# Reshaping a nanobody against a protein adenylyltransferase

The target, a protein adenylyltransferase or one domain of it: MKTLSEIHSILSTYKEELRKRYKVKDIGIFGSYVRGEEEEKSDLDILVDFEKDAEIGLLEFVNMENYLSDLLGIKVDLVEKPVLKPRIGRNILKEVIYL

The starting nanobody, numbered sequentially along its chain: QVQLQESGGGLVQPGGSLRLSCSASGSIYFIPYMGWYRQALGKQRELVANIASNGYARYIDSVKGRFTISRDNAKNMVYLQMNSLKPEDTAVYFCNAKVLLEGRGPGLYDYWGQGTQVTVSS

Modelled complex:
């Protein structure tokens, strides 16, 4: 099972590719891995914000999730930052670790 | 925990319409995404449409213009209006929700319904 530090390192290495290929502006890790509560089957929760002019379709969104899952060997759940209500987003933003 | 319940499937002729509904109940704090997947006999389950809590909807190309996804955030319901149905739309349709649970820190859990059969045949 990969540690938070290993996940962070891998994602940081691929950050520029994510920006170029998927128009990712900001990306961060939240959830059980950040809190040290992860179990062997825990999903990795990733907060993403795309560039303002990005038009990310359903296939592209799913492909990005799958790409990251394959890269890390962990099931990745993407959440777009604008999808979160202000109060809910605040709680995630308090713990999120940006790359 | 969380339960998802689909309804609205059935047998319909080509060109017909059906409306699928799905309710989510249980220890729900927030549902960022709800969606519909389908699985035809002998095929892998495929994502058909999803809709974010802010109303942003996405579709696979083969259903654009024919299917409309919508949700009612107050009731934790998602709907799929399927018009101009074709035989290739025949599948079991599954509701999905990505959920933040009450009493837990941030983190997403996937929940699935049992599925509802849609059959389009002459």
């Amino acid at each position: 099972m990969k540690t938070l530090s290993e996940i962070h390192s891998i994602l940081s290495t691929y950050k520029e590719e994510l920006r170029k290929r998927y128009k990712v502006k900001d990306i961060g890790i939240f959830g059980s891995y950040v809190r040290g509560e992860e179990e062997e089957k825990s999903d990795l929760d990733i907060l993403v914000d795309f560039e303002k002019d990005a038009e990310i379709g359903l296939l592209e969104f799913v492909n990005m999730e799958n790409y990251l899952s394959d890269l890390l060997g962990i099931k990745v759940d993407l959440v777009e930052k604008p999808v979160l209500k202000p109060r809910i987003g605040r709680n995630i933003l308090k713990e999120v670790i940006y790359l | 925990q969380v339960q998802l319940q689909e309804s609205g499937g059935g047998l319909v002729q080509p060109g017909g319409s059906l409306r699928l509904s799905c309710s989510a109940s249980g220890s729900i704090y927030f549902i960022p995404y709800m969606g519909w997947y389908r699985q035809a006999l002998g095929k892998q389950r495929e994502l058909v449409a999803n809709i974010a809590s802010n109303g942003y909807a996405r579709y696979i190309d083969s259903v654009k213009g024919r299917f409309t996804i919508s949700r009612d955030n107050a009731k934790n319901m998602v709907y799929l209006q399927m018009n101009s149905l074709k035989p290739e739309d025949t599948a079991v349709y599954f509701c999905n929700a990505k959920v933040l649970l009450e009493g837990r820190g941030p983190g997403l859990y996937d929940y699935w319904g049992q599925g509802t059969q849609v059959t389009v045949s002459s």

All structures and binding effects described here were computed, not measured.

## 1. F30L/Y33G

Predicted binding after F30L/Y33G was far worse than that of the starting design. In CDR1, Phe30 had rested against the target's Leu84, Lys85 and Ile88, while Tyr33 lay on target Val83 and hydrogen-bonded to Glu80. The mutant could not be placed reliably, plausibly because too much contact surface went with the two rings.

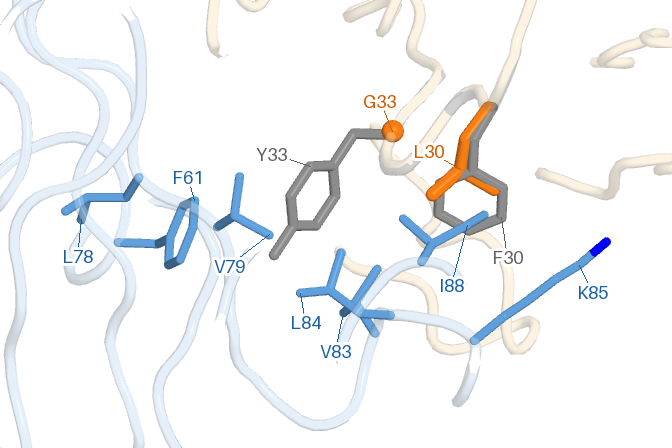
F30L/Y33G laid onto the earlier pose near target Val83, Leu84 and Ile88, with old side chains gray, new ones orange and target residues blue. Throughout, dashed lines are the polar contacts of just the one model drawn; the text goes by what most predictions agree on, which may be fewer bonds.

## 2. F30L/Y59L

The binder bearing F30L/Y59L was predicted to underperform the running best, still the starting design. Leu30 only grazed target Leu84, suggesting that it filled the phenylalanine's place poorly. Position 59, in CDR2, stayed in marginal contact with target Leu58.

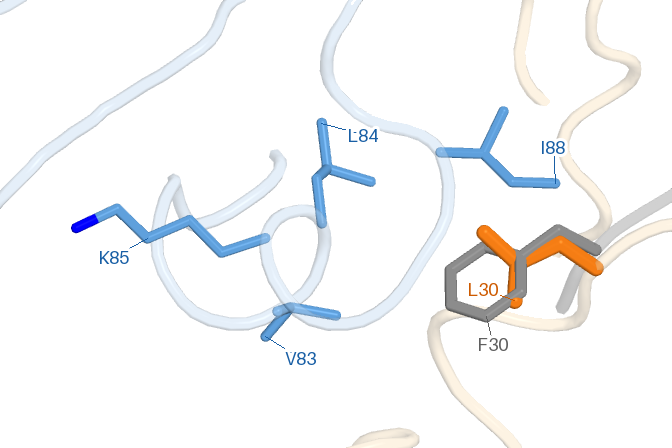
F30L beside target Leu84, Lys85 and Ile88.

## 3. Y29W/G107S

Y29W/G107S had a favorable predicted effect and became the running best. In CDR1, the larger ring of Trp29 kept the contact with target Ile88 and also reached Asn91. In CDR3, where glycine had only skimmed the surface, Ser107 hydrogen-bonded to target Arg35 and the backbone of Ser32. Either addition could have helped.

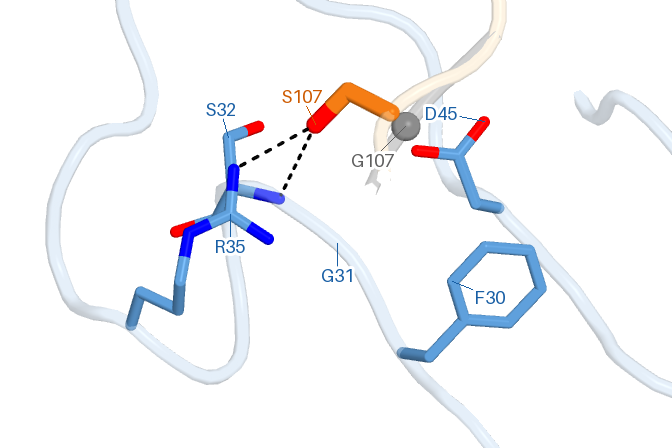
G107S near target Ser32, Arg35 and Asp45.

## 4. Y33H/L100M

Predicted affinity fell sharply following Y33H/L100M. Tyr33 had lain against target Phe61, Val79 and Val83 while hydrogen-bonding to the side chain and backbone of Glu80. The shorter histidine only brushed these residues. Met100 in CDR3 found the target's Phe30, but apparently could not compensate.

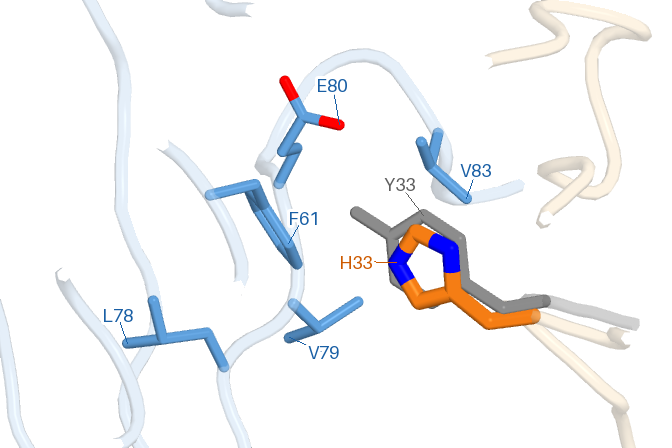
Y33H among target Phe61, Val79, Glu80 and Val83.

## 5. F30Y/S53D

For the F30Y/S53D mutant, computed affinity held steady, and neither substitution was kept. Tyr30 preserved the phenylalanine's contacts and added a hydrogen bond to the backbone of target Val83. In CDR2, Asp53 lost the serine's bond to that same backbone, so gain and loss may have cancelled.

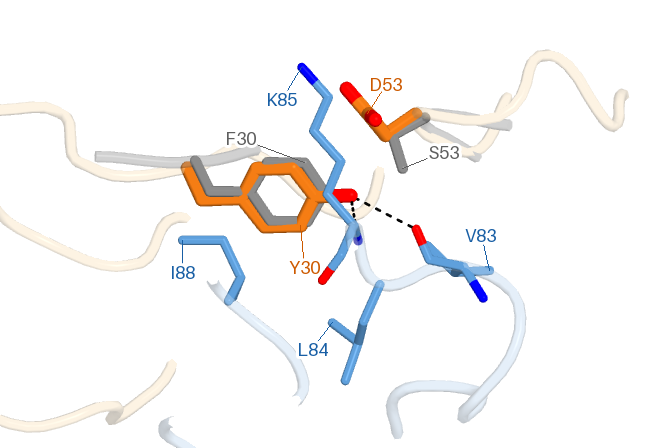
F30Y/S53D beside target Val83, Leu84, Lys85 and Ile88.

## 6. S53I/Y59W

Binding after S53I/Y59W was predicted to be much weaker. Ile53 traded the serine's hydrogen bond for nonpolar contact with target Val83 and Lys85, and the binder's Asn54 gained a bond to the backbone of target Pro82. Trp59 remained peripheral. These contacts did not explain so large a drop.

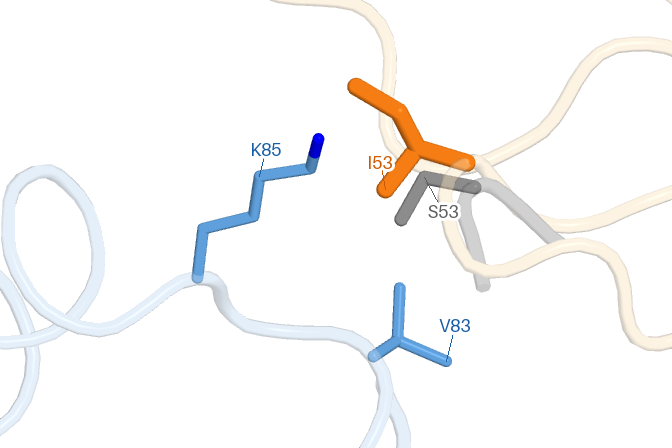
S53I next to target Val83 and Lys85.

## 7. P32T/R58Y

Modelled binding after P32T/R58Y was far worse than that of the running best, and no dependable pose emerged. Pro32 in CDR1 had touched target Val79. Arg58 in CDR2 had lain along target Gly57 and Leu58, hydrogen-bonded to the Ile56 backbone and formed a salt bridge with Glu80. Tyrosine cannot supply that charge, though losing proline's rigidity may also have mattered.

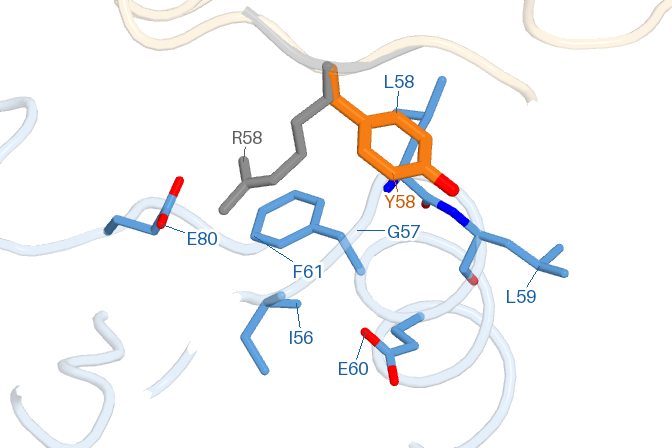
R58Y laid onto the earlier pose near target Ile56, Leu58 and Glu80.

## 8. Y56N/G105R

The binder bearing Y56N/G105R underperformed the running best in the prediction. Asn56 in CDR2 lost the tyrosine's faint contact with target Ile56. Arg105 in CDR3 formed a salt bridge with target Glu37, but brought its positive charge up against Arg35. The binder's Pro106 also lost contact with target Phe30 and Glu95, hinting at a disturbed loop.

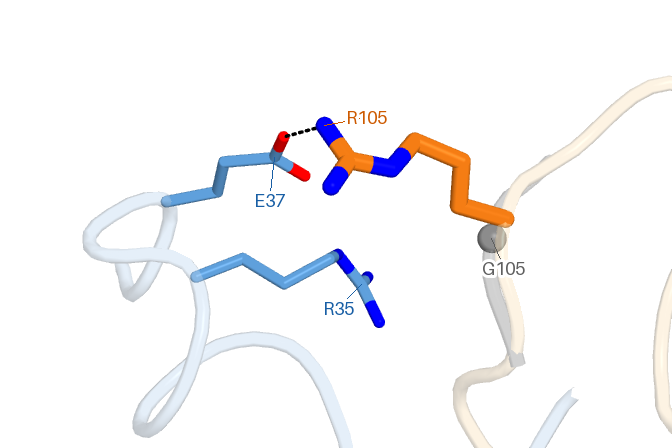
G105R beside target Arg35 and Glu37.

## 9. F30L/S53A

F30L/S53A had an unfavorable computed effect. Leu30 reached target Leu84 and Ile88 but missed Lys85, and Ala53 had no hydroxyl for the Val83 backbone. The binder's Pro106 again lost target Phe30. Every mutant with Leu30 had fallen behind, though always with a second substitution present.

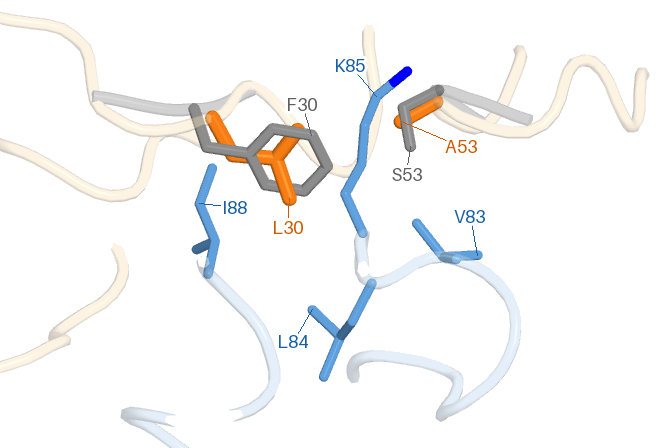
F30L/S53A near target Val83, Leu84, Lys85 and Ile88.

## 10. A52V/S107N

Predicted affinity was maintained following A52V/S107N, so the running best stood. Val52 in CDR2 sat against target Val83 as alanine had, and the amide of Asn107 reproduced the serine's hydrogen bonds to target Ser32 and Arg35. Elsewhere, the binder's Leu47 and Leu100 gained contacts while its Arg58 lost some.

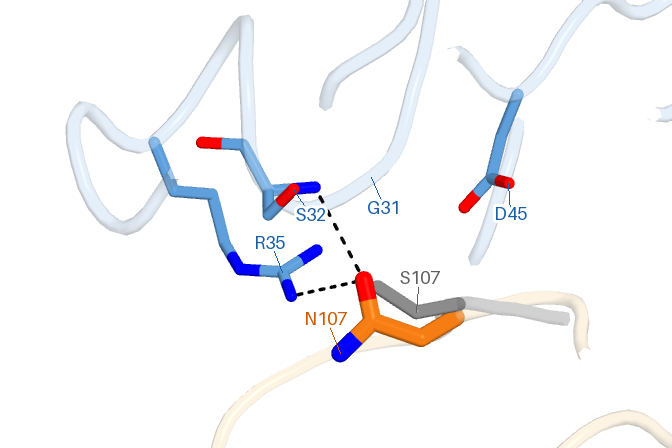
S107N near target Ser32 and Arg35.

## 11. F30H/Y33R

For the F30H/Y33R mutant, predicted affinity declined steeply, and its position on the target was uncertain. Histidine brought polarity to a spot facing target Leu84 and Ile88. Arginine might in principle pair with target Glu80, but it is probably a poor replacement for a ring among Phe61, Val79 and Val83.

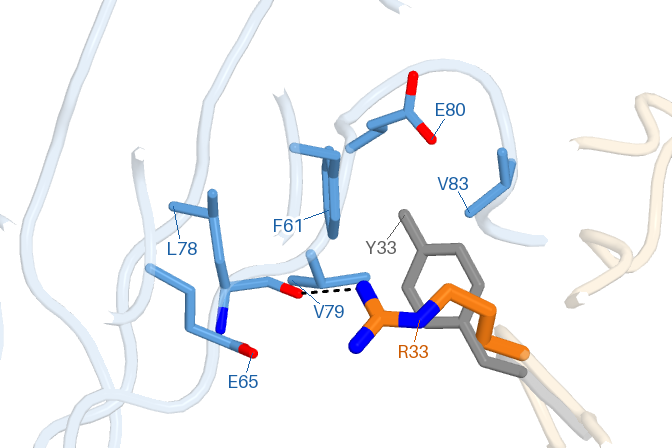
Y33R near target Phe61, Val79, Glu80 and Val83.

## 12. F30M/S53F

Binding after F30M/S53F was computed to be stronger, making this the running best. Met30 kept contact with target Leu84, Lys85 and Ile88, its flexible, unbranched chain perhaps fitting better than leucine's. Phe53 gave up the serine's hydrogen bond and leaned on target Lys85.

In CDR3, Lys98 exchanged its salt bridge with target Asp77 for a hydrogen bond to the Leu78 backbone and escaped the like charge of Lys75, while Ser107 lost its bond to target Ser32. The gain could not be traced to any single change.

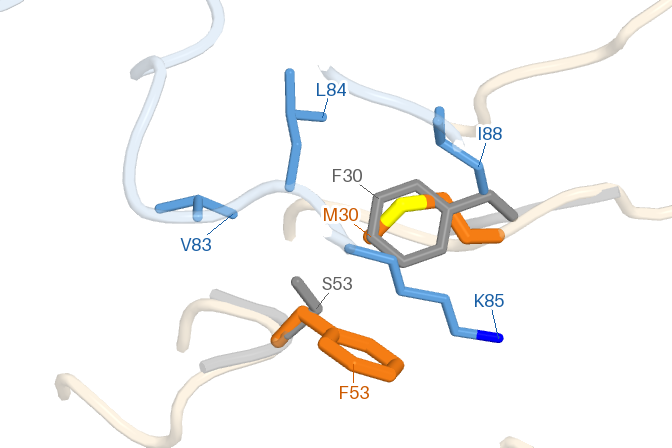
F30M/S53F beside target Val83, Leu84, Lys85 and Ile88.

## 13. R104D/G105Q

Expected binding after R104D/G105Q was far worse than that of the running best. Arg104 in CDR3 had lightly touched target Arg35 and Glu37, whereas aspartate made no lasting contact. Gln105 lay against target Arg35 but lacked the glycine's backbone hydrogen bond to it. The loop may need a backbone shape that glycine adopts most easily.

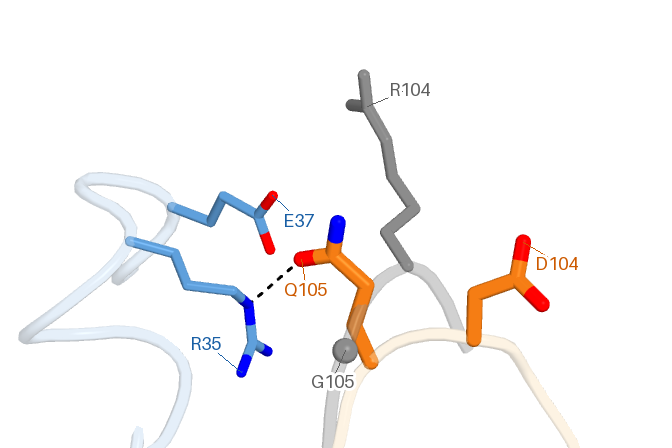
R104D/G105Q near target Arg35 and Glu37.

## 14. G105N/D110E

The binder bearing G105N/D110E was predicted to fall far short of the running best. Glu110 in CDR3 kept the aspartate's salt bridge with target Lys75 and avoided the like charge of Asp77, which looked harmless. Asn105, however, lost the backbone bond to target Arg35, and neighboring Pro106 lost target Phe30 and Glu95. Replacing the glycine seemed the likelier cause.

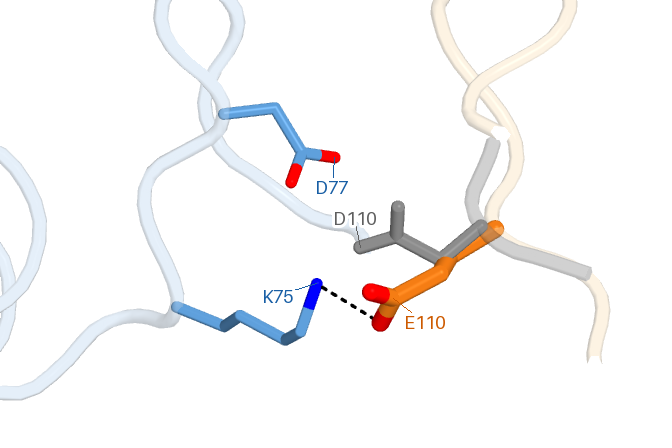
D110E near target Lys75 and Asp77.

## 15. Y59K/D110N

Y59K/D110N was favorable in the model and became the running best. Asp110 had paired with target Lys75 at the price of sitting near the negative Asp77. Neutral Asn110 gave up the salt bridge and hydrogen-bonded to Asp77 instead. Lys59 stayed as peripheral as tyrosine, so relieving the repulsion was the more plausible, though untested, explanation.

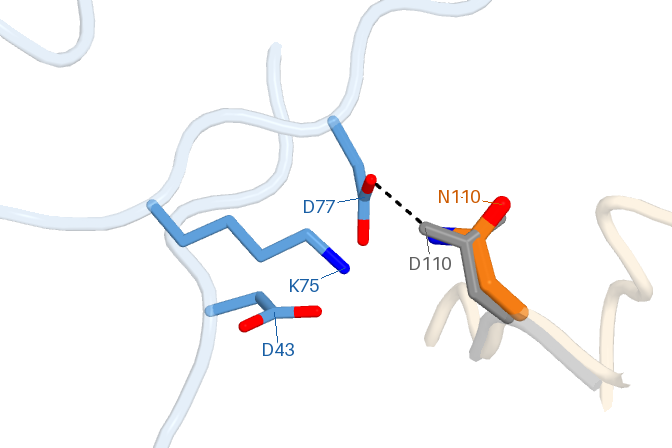
D110N near target Asp43, Lys75 and Asp77.

## 16. Y56R/S107N

Computed affinity was about the same following Y56R/S107N, and the pair was not carried forward. Where tyrosine had made only slight contact, Arg56 hydrogen-bonded to the backbone of target Ile56 and formed a salt bridge with Glu80. Asn107 kept the bond to target Arg35 and restored the one to Ser32. New polar contacts may only repay the cost of shedding water.

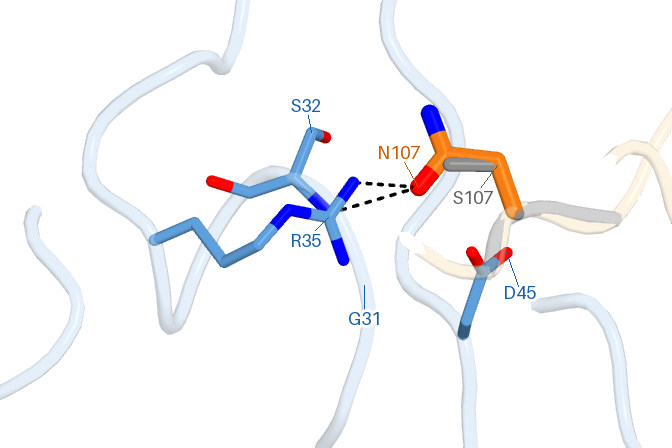
S107N beside target Ser32, Arg35 and Asp45.

## 17. Y56L/S107Y

For the Y56L/S107Y mutant, modelled affinity dropped greatly. Leu56 made no consistent contact. Tyr107 spread over target Gly31, Ser32 and Arg35 and hydrogen-bonded to Glu37, but lost the serine's bond to Arg35. The binder's Trp29, Tyr33 and Lys98 all shed contacts, suggesting that the bulky ring shifted the wider interface.

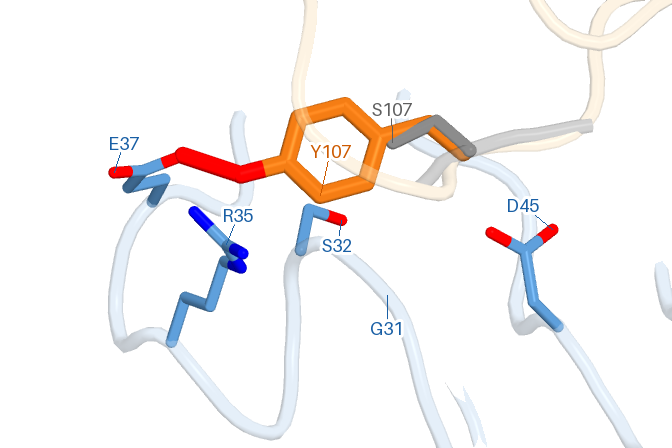
S107Y among target Gly31, Ser32, Arg35 and Glu37.

## 18. F53A/K59Y

Predicted binding after F53A/K59Y was essentially the same, so Phe53 and Lys59 stayed. Ala53 lost the contact with target Lys85 and only grazed Val83, while Tyr59 remained at the fringe by target Leu58. Unless their effects offset each other, neither the phenylalanine nor the lysine was contributing much.

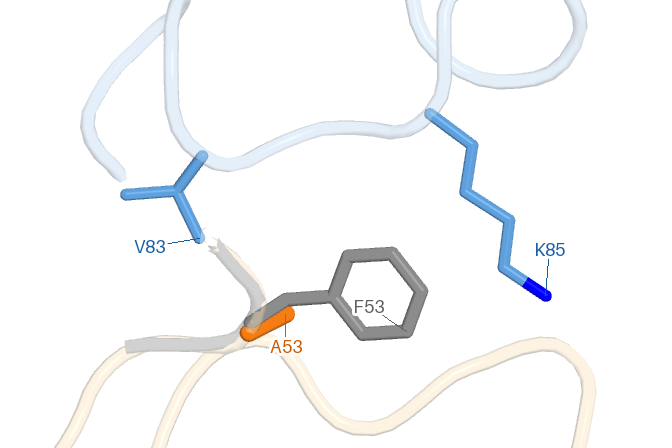
F53A next to target Val83 and Lys85.

## 19. Y56G/K98F

Predicted binding after Y56G/K98F was far worse than that of the running best, with no trustworthy placement on the target. Lys98 had formed a salt bridge with target Glu65, lain against Asp77 and hydrogen-bonded to the Leu78 backbone. Phenylalanine offers this acidic patch neither a charge nor a hydrogen-bond donor. Tyr56 had made little contact, although glycine there could have loosened CDR2.

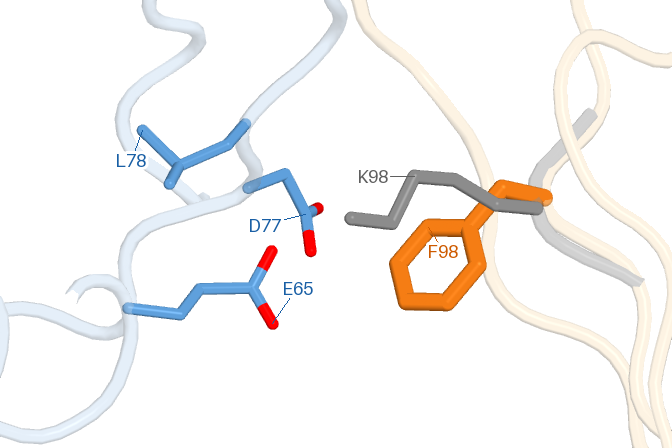
K98F laid onto the earlier pose near target Glu65, Asp77 and Leu78.

## What this target wants from a binder

The best design was mutant 15, carrying Y29W/F30M/S53F/Y59K/G107S/D110N. It had a confidently modelled interface and was predicted to bind far better than the starting nanobody.

Its sequence: QVQLQESGGGLVQPGGSLRLSCSASGSIWMIPYMGWYRQALGKQRELVANIAFNGYARKIDSVKGRFTISRDNAKNMVYLQMNSLKPEDTAVYFCNAKVLLEGRGPSLYNYWGQGTQVTVSS

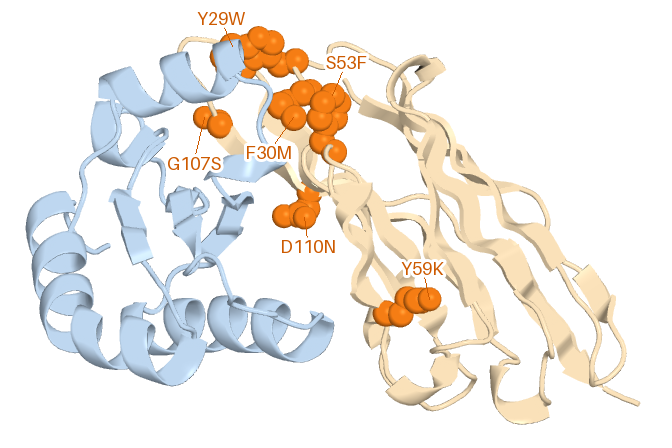
The final complex, with the target pale blue, the binder pale orange and the side chains that differ from the start as orange spheres.

Substitutions were tested in pairs, so the preferences at individual positions are inferences. In CDR1, the predictions favored Tyr33, with its ring against target Phe61, Val79 and Val83 and hydrogen bonds to Glu80. They also favored large, mostly nonpolar residues facing target Ile88: tryptophan at 29, and methionine, phenylalanine or tyrosine at 30.

Toward the target's acidic residues, the predictions favored keeping the binder's Arg58 by Glu80 and Lys98 by Glu65, with a neutral amide at 110 facing Asp77. In CDR3, they favored Gly105 and a compact hydrogen-bonding residue at 107, serine or asparagine, to hold target Arg35. The binder's Pro106 and Leu108, both lying on target Phe30, and its Leu47 and Asn50, on target Leu58, also carried the interface but were never varied.

The predictions argued against replacing the binder's Tyr33 or Gly105, removing the positive charge at 58 or 98, or placing leucine at 30 or a bulky ring at 107. Positions 53 and 59 showed no clear preference, although isoleucine and tryptophan there fared badly together.